# Shaping a nanobody against conjugal transfer protein TraB

The nanobody described here covers a patch of the bacterial conjugal transfer protein TraB made of two helical stretches and the loop between them. The helices present hydrophobic side chains among polar and charged ones, while the loop offers an arginine, an isoleucine and exposed backbone.

Target sequence: MANIDEQILRATKEIVVKFIEAGRISPSGFHETFKDIYHTVEYTTKESIRKSREEEPVEQASEEKPVKKKKKKN

Starting nanobody: EVQLVESGGGLVQPGRSLTLSCAASGSNSNIKNMGWYRQAPGKQRELVAAILFSNITYADSVKGRFTISRDNAKNSIYLQMNSLRPEDTALYYCARFDILSGEIDYWGQGTQVTVSS

Backbone model:
């Protein structure tokens, strides 16, 4: 995981290039759009990692909100 | 899972206006990253306008005449089409962009716009 931030940035760059080539991003406001895509990738990546770790068979006390589910690769 | 339903197409005379609507529904039906495409007979489907978060882009052929907008309260996007021309005749599609893959994950069924005398 030493390079997770680098992987997020690399993925962001690849997505941005794809959208530029498809004509989906205008130069006006590019900086903000780049940041929005970065944060989407970052949030999704970190949430996926967190969810994977939480879906180990941990007996949550879980009385009021059991959330044990699998929609991922385990 | 996500449904996109276009409406507002029709037959109009050159120089007139139409507003297209696209309503999104279903689970995970956010509309942050959306676009309008069109396909005329015998031609490839082409991007008309896109919203990515707050970034708006238009194809050169429609700049100054078309306006894309988003209404989060109605979970809908719109395409205001002014000064319509016969070459704007096409089947217009709403699409959602999947940011993570860089692809379109959902298409609407399309609504026909015909500009003719």
């Amino acid at each position: 995981m030493a390079n997770i931030d680098e992987q997020i940035l690399r993925a962001t760059k690849e997505i941005v290039v794809k959208f530029i080539e498809a004509g989906r991003i205008s130069p006006s406001g590019f900086h903000e759009t780049f940041k929005d895509i970065y944060h989407t990738v970052e949030y999704t990546t970190k949430e996926s990692i967190r969810k994977s770790r939480e879906e180990e068979p941990v007996e949550q006390a879980s009385e009021e909100k059991p959330v044990k589910k699998k929609k991922k690769k385990n | 899972e996500v449904q996109l339903v276009e409406s507002g197409g029709g037959l109009v005379q050159p120089g007139r206006s139409l507003t297209l609507s696209c309503a999104a529904s279903g689970s995970n039906s956010n509309i942050k990253n959306m676009g309008w495409y069109r396909q005329a007979p015998g031609k490839q489907r082409e991007l008309v306008a896109a919203i990515l978060f707050s970034n708006i882009t238009y194809a050169d052929s429609v700049k100054g005449r078309f306006t894309i907008s988003r209404d989060n309260a109605k979970n809908s996007i719109y395409l205001q089409m002014n000064s319509l021309r016969p070459e704007d005749t096409a089947l217009y599609y709403c699409a959602r962009f999947d940011i993570l893959s860089g692809e379109i994950d959902y298409w609407g069924q399309g609504t026909q716009v015909t500009v003719s005398s």

All structures and outcomes come from computation, and none was measured by experiment. Residues are numbered sequentially along each chain, without an antibody numbering scheme. Mutations are always in the nanobody, and each step is built on and compared with the best design so far.

## Step 1: G102T

What happens when G102 in CDR3, whose backbone hydrogen bonds to target R24, becomes threonine?

The modelled interface improves greatly, and G102T is carried forward. T102 keeps the backbone bond and adds packing against target I15, K18 and F19, probably filling space that glycine leaves empty. Elsewhere, nanobody T57 gains contact with target R24, while nanobody Y37, T57 and S101 lose their hydrogen bonds to the target.

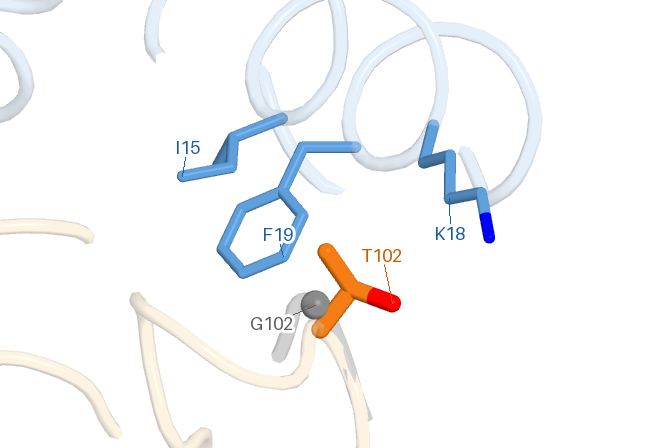
G102T beside target I15, K18 and F19, with the old side chain gray, the new one orange and target residues blue. Only one of the repeated predictions is pictured each time, with dashes for its possible hydrogen bonds; the text goes by what most predictions agree on, which may be fewer bonds.

## Step 2: F53W, D98E, L100I

F53 in CDR2 rests on target D36 and I37. In CDR3, D98 grazes target F19 and L100 meets target V41 and T44. How do three conservative replacements fare?

Together they are expected to enhance affinity, and all are kept. W53 and E98 have the same partners as before, while I100 also reaches target T40. Isoleucine's branching may suit this helix, although no single mutation can be credited.

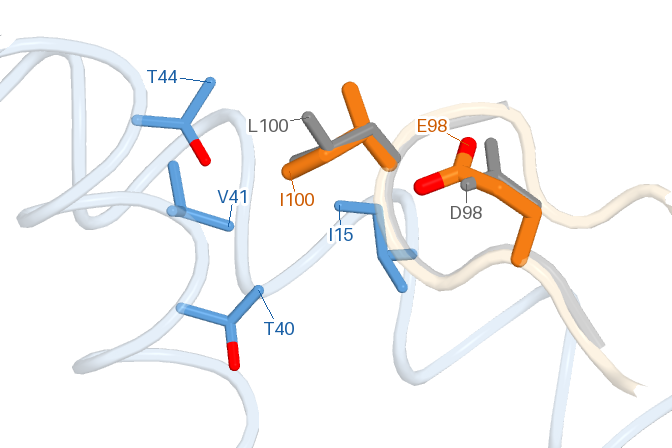
L100I and D98E with target I15, T40, V41 and T44.

## Step 3: L52D, N55T, I56F

In CDR2, L52 lies against target F19, R24, I25 and T33. N55 contacts target I25, S26 and T33, hydrogen bonding to the last two, and I56 brushes target S26. What follows from aspartate, threonine and phenylalanine here?

The variant comes out far behind in the prediction and is set aside. No reliable binding geometry emerges, so new contacts are unknown. A charge among hydrophobic groups and the loss of asparagine's amide are both plausible costs.

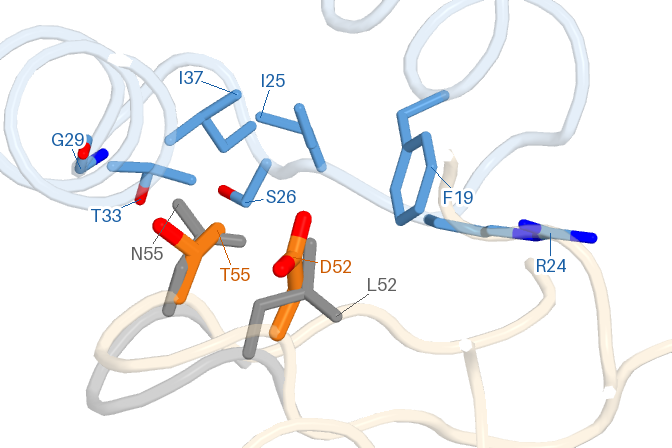
N55T and L52D overlaid on the earlier pose, near target F19, I25, S26 and T33.

## Step 4: A50F, L52V, T57Q

A50, L52 and T57 of CDR2 all touch target R24, and T57 also meets target S26. What if position 52 shrinks while the other two grow?

This is predicted to be strongly deleterious, and the nanobody cannot be placed with confidence. Phenylalanine or glutamine may crowd the target loop, but their effects cannot be separated from that of valine.

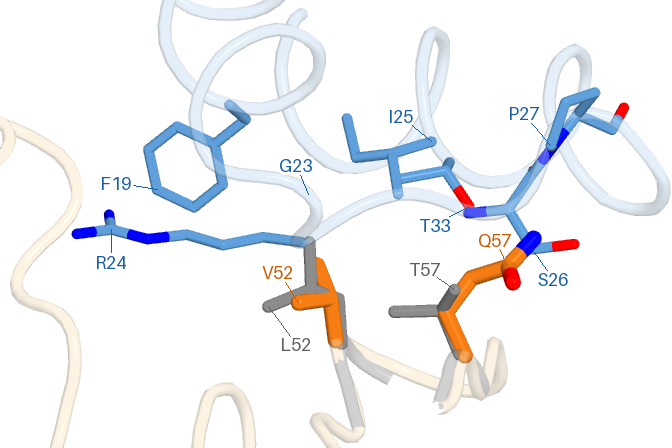
L52V and T57Q overlaid on the earlier pose, near target F19, R24, I25 and S26.

## Step 5: N55D, I100L, T102P

N55 bonds to target T33 and the S26 backbone, I100 covers target T40, V41 and T44, and the T102 backbone bonds to target R24. How do aspartate, leucine and proline compare?

They are expected to reduce affinity sharply, and the bound arrangement is uncertain. Aspartate lacks asparagine's side-chain hydrogen bond donor, and proline lacks a backbone NH. Either seems a likelier cause than leucine, which earlier designs accommodate at position 100.

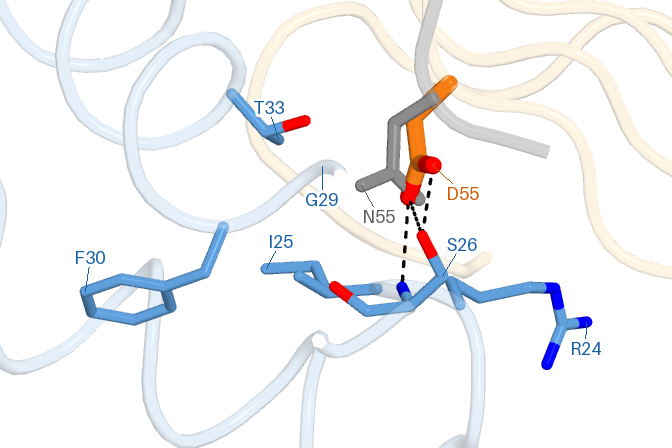
N55D with target R24, I25, S26 and T33.

## Step 6: I99V

I99 in CDR3 sits against target F19, I37 and T40. What does trimming it by one carbon do?

The mutation is predicted to be about neutral, so the best design so far keeps isoleucine. V99 holds on to target I37 and T40, but both it and nanobody F97 lose target F19. The remaining packing apparently suffices.

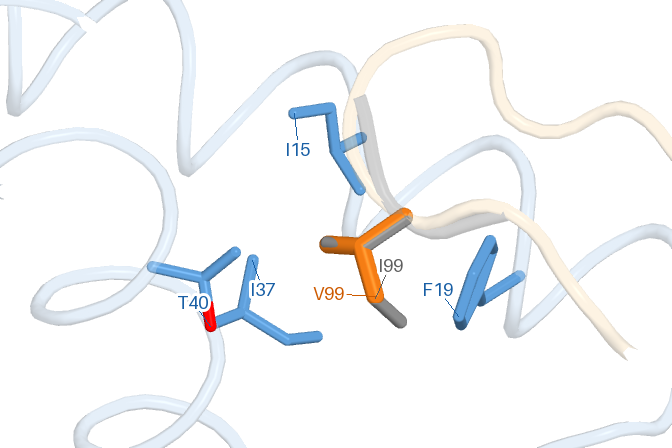
I99V with target I15, F19, I37 and T40.

## Step 7: T57S

What is the effect of removing a methyl group from T57, which leans on target R24 and S26?

The modelled interface deteriorates markedly, and the mutation is not kept. S57 only skims target G23, R24 and S26, and nanobody F97 loses contact with target F19. With these CDR2 neighbors, serine seems unable to settle closely against the loop.

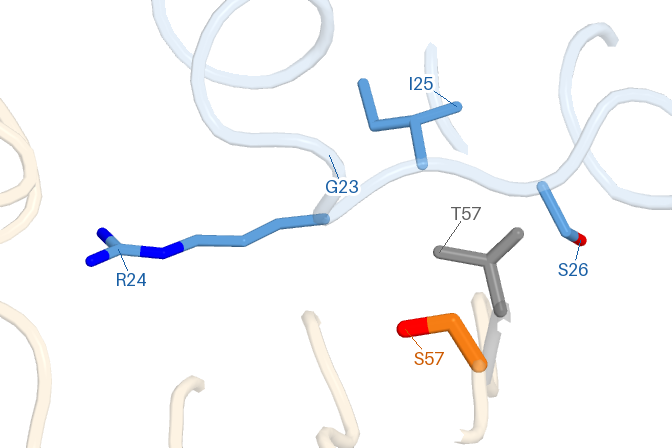
T57S with target G23, R24, I25 and S26.

## Step 8: T102M

T102 nestles among target I15, K18 and F19. How does a longer, flexible methionine do there?

It comes out far behind in the prediction, with no dependable model of the complex. Methionine's hydrophobicity should suit these neighbors, so the likelier trouble is its length or the loss of threonine's branched shape.

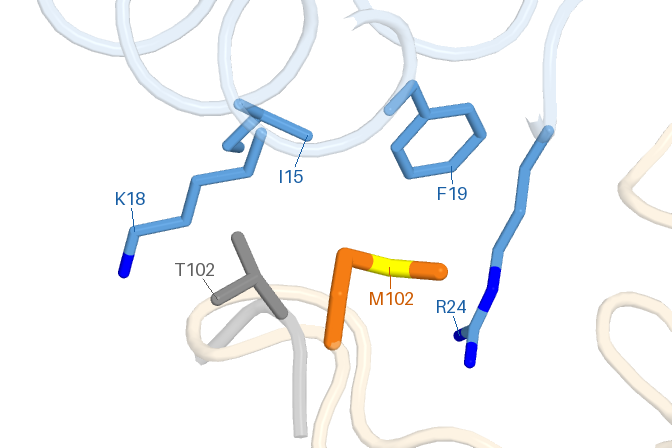
T102M with target I15, K18, F19 and R24.

## Step 9: L52Y

What if tyrosine takes the place of L52, amid target F19, R24, I25 and T33?

The swap is expected to reduce affinity greatly, and it yields no trustworthy contacts. A rigid ring with a polar tip is probably too large for a site that accommodates an aliphatic side chain.

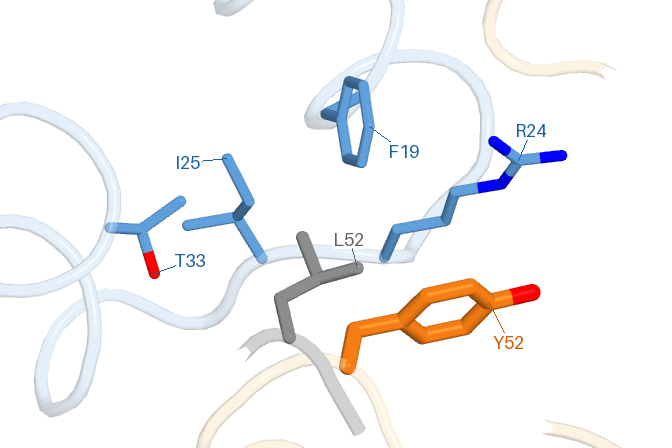
L52Y with target F19, R24, I25 and T33.

## Step 10: I56H, F97W, I104V

I56 lightly touches target S26. In CDR3, F97 packs against target F19 and R24, and I104 just reaches that arginine. What do histidine, tryptophan and valine bring?

The modelled interface deteriorates, and the set is dropped. The H56 backbone and nanobody N55 each gain a hydrogen bond to target S26. However, W97 loses target F19, V104 makes no lasting contact, and nanobody L47 and I99 lose target G23 and I37, respectively. The lost packing appears to outweigh the added bonds.

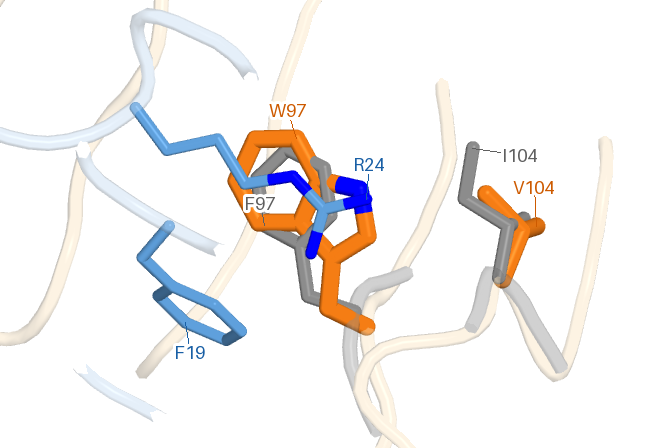
F97W and I104V with target F19 and R24.

## Step 11: K32E, L52Y, F97Y

K32 in CDR1 hydrogen bonds to the backbone of the target's terminal N74, while L52 and F97 share target F19 and R24. How does a charge reversal combine with two tyrosines?

The combination is predicted to be highly deleterious and leaves the nanobody's position unresolved. L52Y could account for this, given step 9, so little can be inferred about the other two.

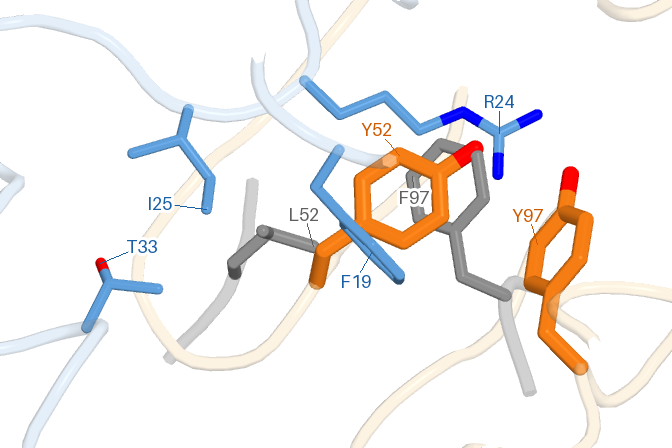
L52Y and F97Y with target F19, R24, I25 and T33.

## Step 12: A50E, N55Y, T57E

A50 and T57 both contact target R24, and N55 bonds to target S26 and T33. What comes of two glutamates near the arginine and a tyrosine at 55?

In the prediction, this variant falls far behind and has no well-defined pose. Opposite charges help only when the geometry allows them to pair. Here the larger side chains may crowd the loop, and tyrosine is unlikely to reproduce asparagine's bonds.

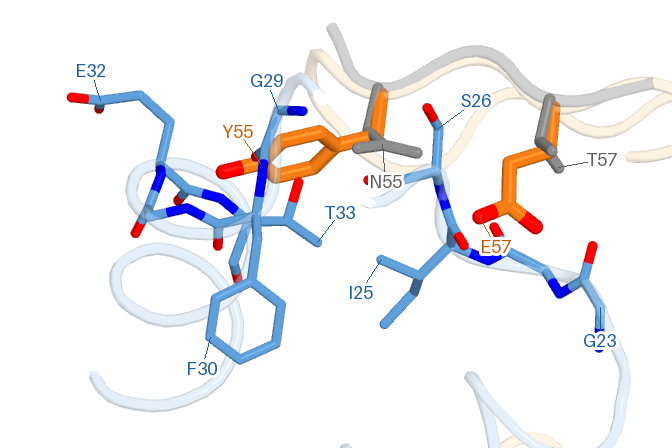
N55Y and T57E overlaid on the earlier pose, near target R24, S26, E32 and T33.

## Step 13: T102F

T102 touches target I15, K18 and the ring of F19. What happens when it becomes aromatic itself?

Affinity is expected to drop steeply, and no convincing complex is modelled. Taken with methionine and glycine, this suggests a shallow space that rewards a small side chain but cannot hold a large one.

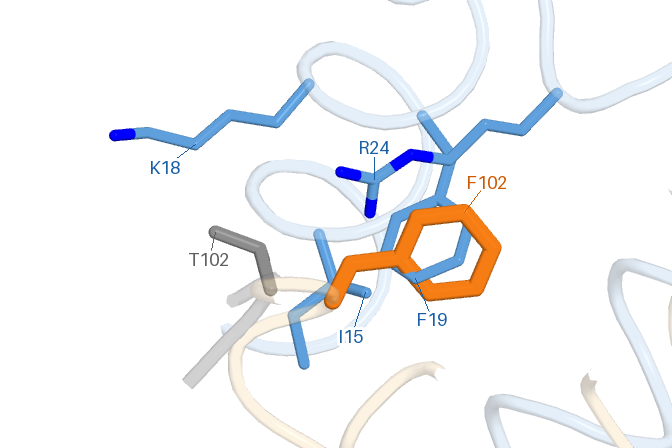
T102F overlaid on the earlier pose, near target I15, K18, F19 and R24.

## Step 14: N30T, K32H, N55H

In CDR1, N30 has no stable target contact and K32 reaches target N74. N55 bonds to target S26 and T33. How do a threonine and two histidines fare?

They are predicted to be strongly deleterious, with the contacts left uncertain. Histidine can form hydrogen bonds, but its ring may misplace them at position 55. The CDR1 mutations could also contribute.

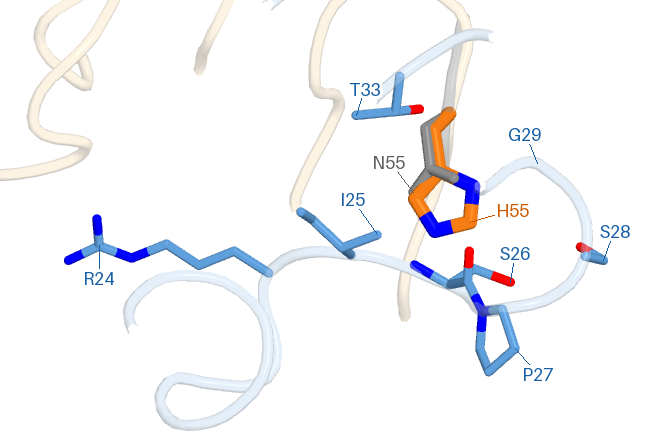
N55H overlaid on the earlier pose, near target I25, S26, S28 and T33.

## Step 15: T57Y

What does tyrosine do in place of T57, beside target R24 and S26?

The design comes out far behind in the prediction, without a reliable placement. Both residues carry a hydroxyl, but tyrosine holds it beyond a bulky ring, for which there is probably no room so near the target loop.

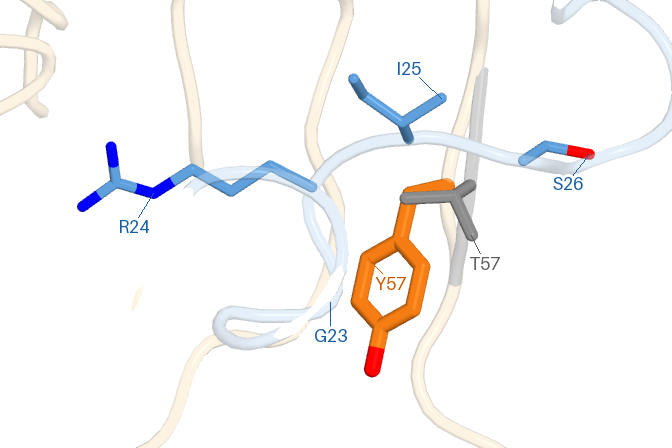
T57Y overlaid on the earlier pose, near target G23, R24, I25 and S26.

## Step 16: L52A, N55R, I100L

L52 packs around target F19 and I25, N55 bonds to target S26 and T33, and I100 lies on target T40, V41 and T44. What if they become alanine, arginine and leucine?

These mutations are expected to reduce affinity severely, and the binding mode is unclear. Alanine may leave a hydrophobic gap, and arginine may be too long to replace asparagine's close-range bonds.

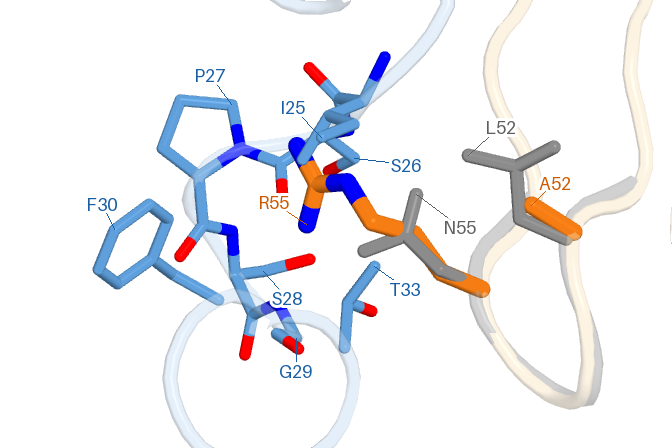
N55R and L52A overlaid on the earlier pose, near target I25, S26, S28 and T33.

## Step 17: L52V, W53F, T57S

L52 contacts target F19, R24, I25 and T33, W53 rests on target D36 and I37, and T57 meets target R24 and S26. What happens when all three shrink?

The modelled interface improves, making this the best design so far. V52 gives up only target T33, and F53 keeps both partners. S57 now hydrogen bonds to the backbone of target G23 and packs against target I25 and S26, while nanobody I99 gains target I15.

T57S alone is strongly deleterious in the prediction, so context matters. Smaller neighbors may let CDR2 settle where serine can reach the target backbone.

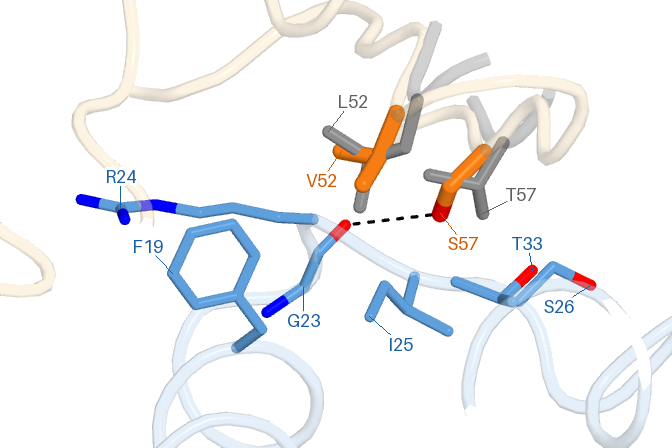
L52V and T57S with target F19, G23, R24, I25, S26 and T33.

## Step 18: A50Y

A50 sits against target R24. How does a tyrosine ring compare with its methyl group?

The mutation is predicted to be highly deleterious and is not kept. No credible pose results. Tyrosine can stack on arginine, but the space here probably admits only a small residue, consistent with the variants carrying phenylalanine or glutamate.

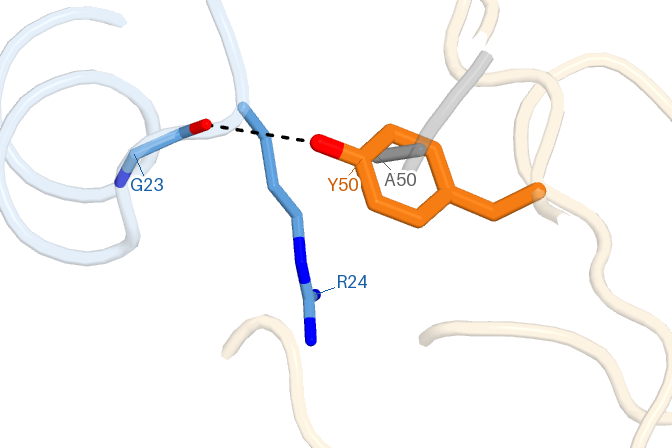
A50Y with target G23 and R24.

## The resulting design

The best design overall comes from step 17 and is far ahead of the start in the prediction. It carries L52V, T57S, D98E, L100I and G102T, with position 53 back at phenylalanine.

Final nanobody: EVQLVESGGGLVQPGRSLTLSCAASGSNSNIKNMGWYRQAPGKQRELVAAIVFSNISYADSVKGRFTISRDNAKNSIYLQMNSLRPEDTALYYCARFEIISTEIDYWGQGTQVTVSS

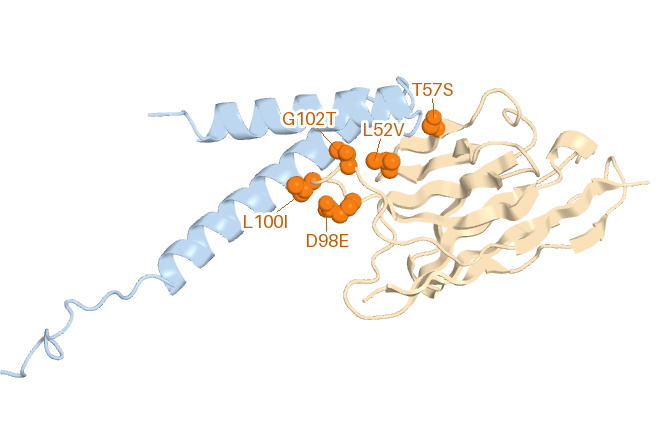
The whole final complex, with the target pale blue, the nanobody pale orange and side chains that differ from the start as orange spheres.

## What TraB wants from a binder

On the target's helices, the predictions favor compact packing from CDR3. The clearest preference is threonine at nanobody position 102, against target I15, K18 and F19. Isoleucine or valine serves at 99, I100 covers target T40, V41 and T44, and F97 spans target F19 and R24.

Along the target loop, they favor a close-fitting CDR2: alanine at 50, valine or leucine at 52, and asparagine at 55, which bonds to target T33 and the backbone of target S26 and S28. Position 57 suits a small hydroxyl residue, with serine favored only alongside V52 and F53. An aromatic ring at 53 covers target D36 and I37, and framework L47 rests on target G23 and R24.

Above all, the predictions argue against bulk at nanobody positions 50, 52, 57 and 102. Every variant that replaces N55 or adds charge to CDR2 also falls far behind, although those mutations appear only in combination with others.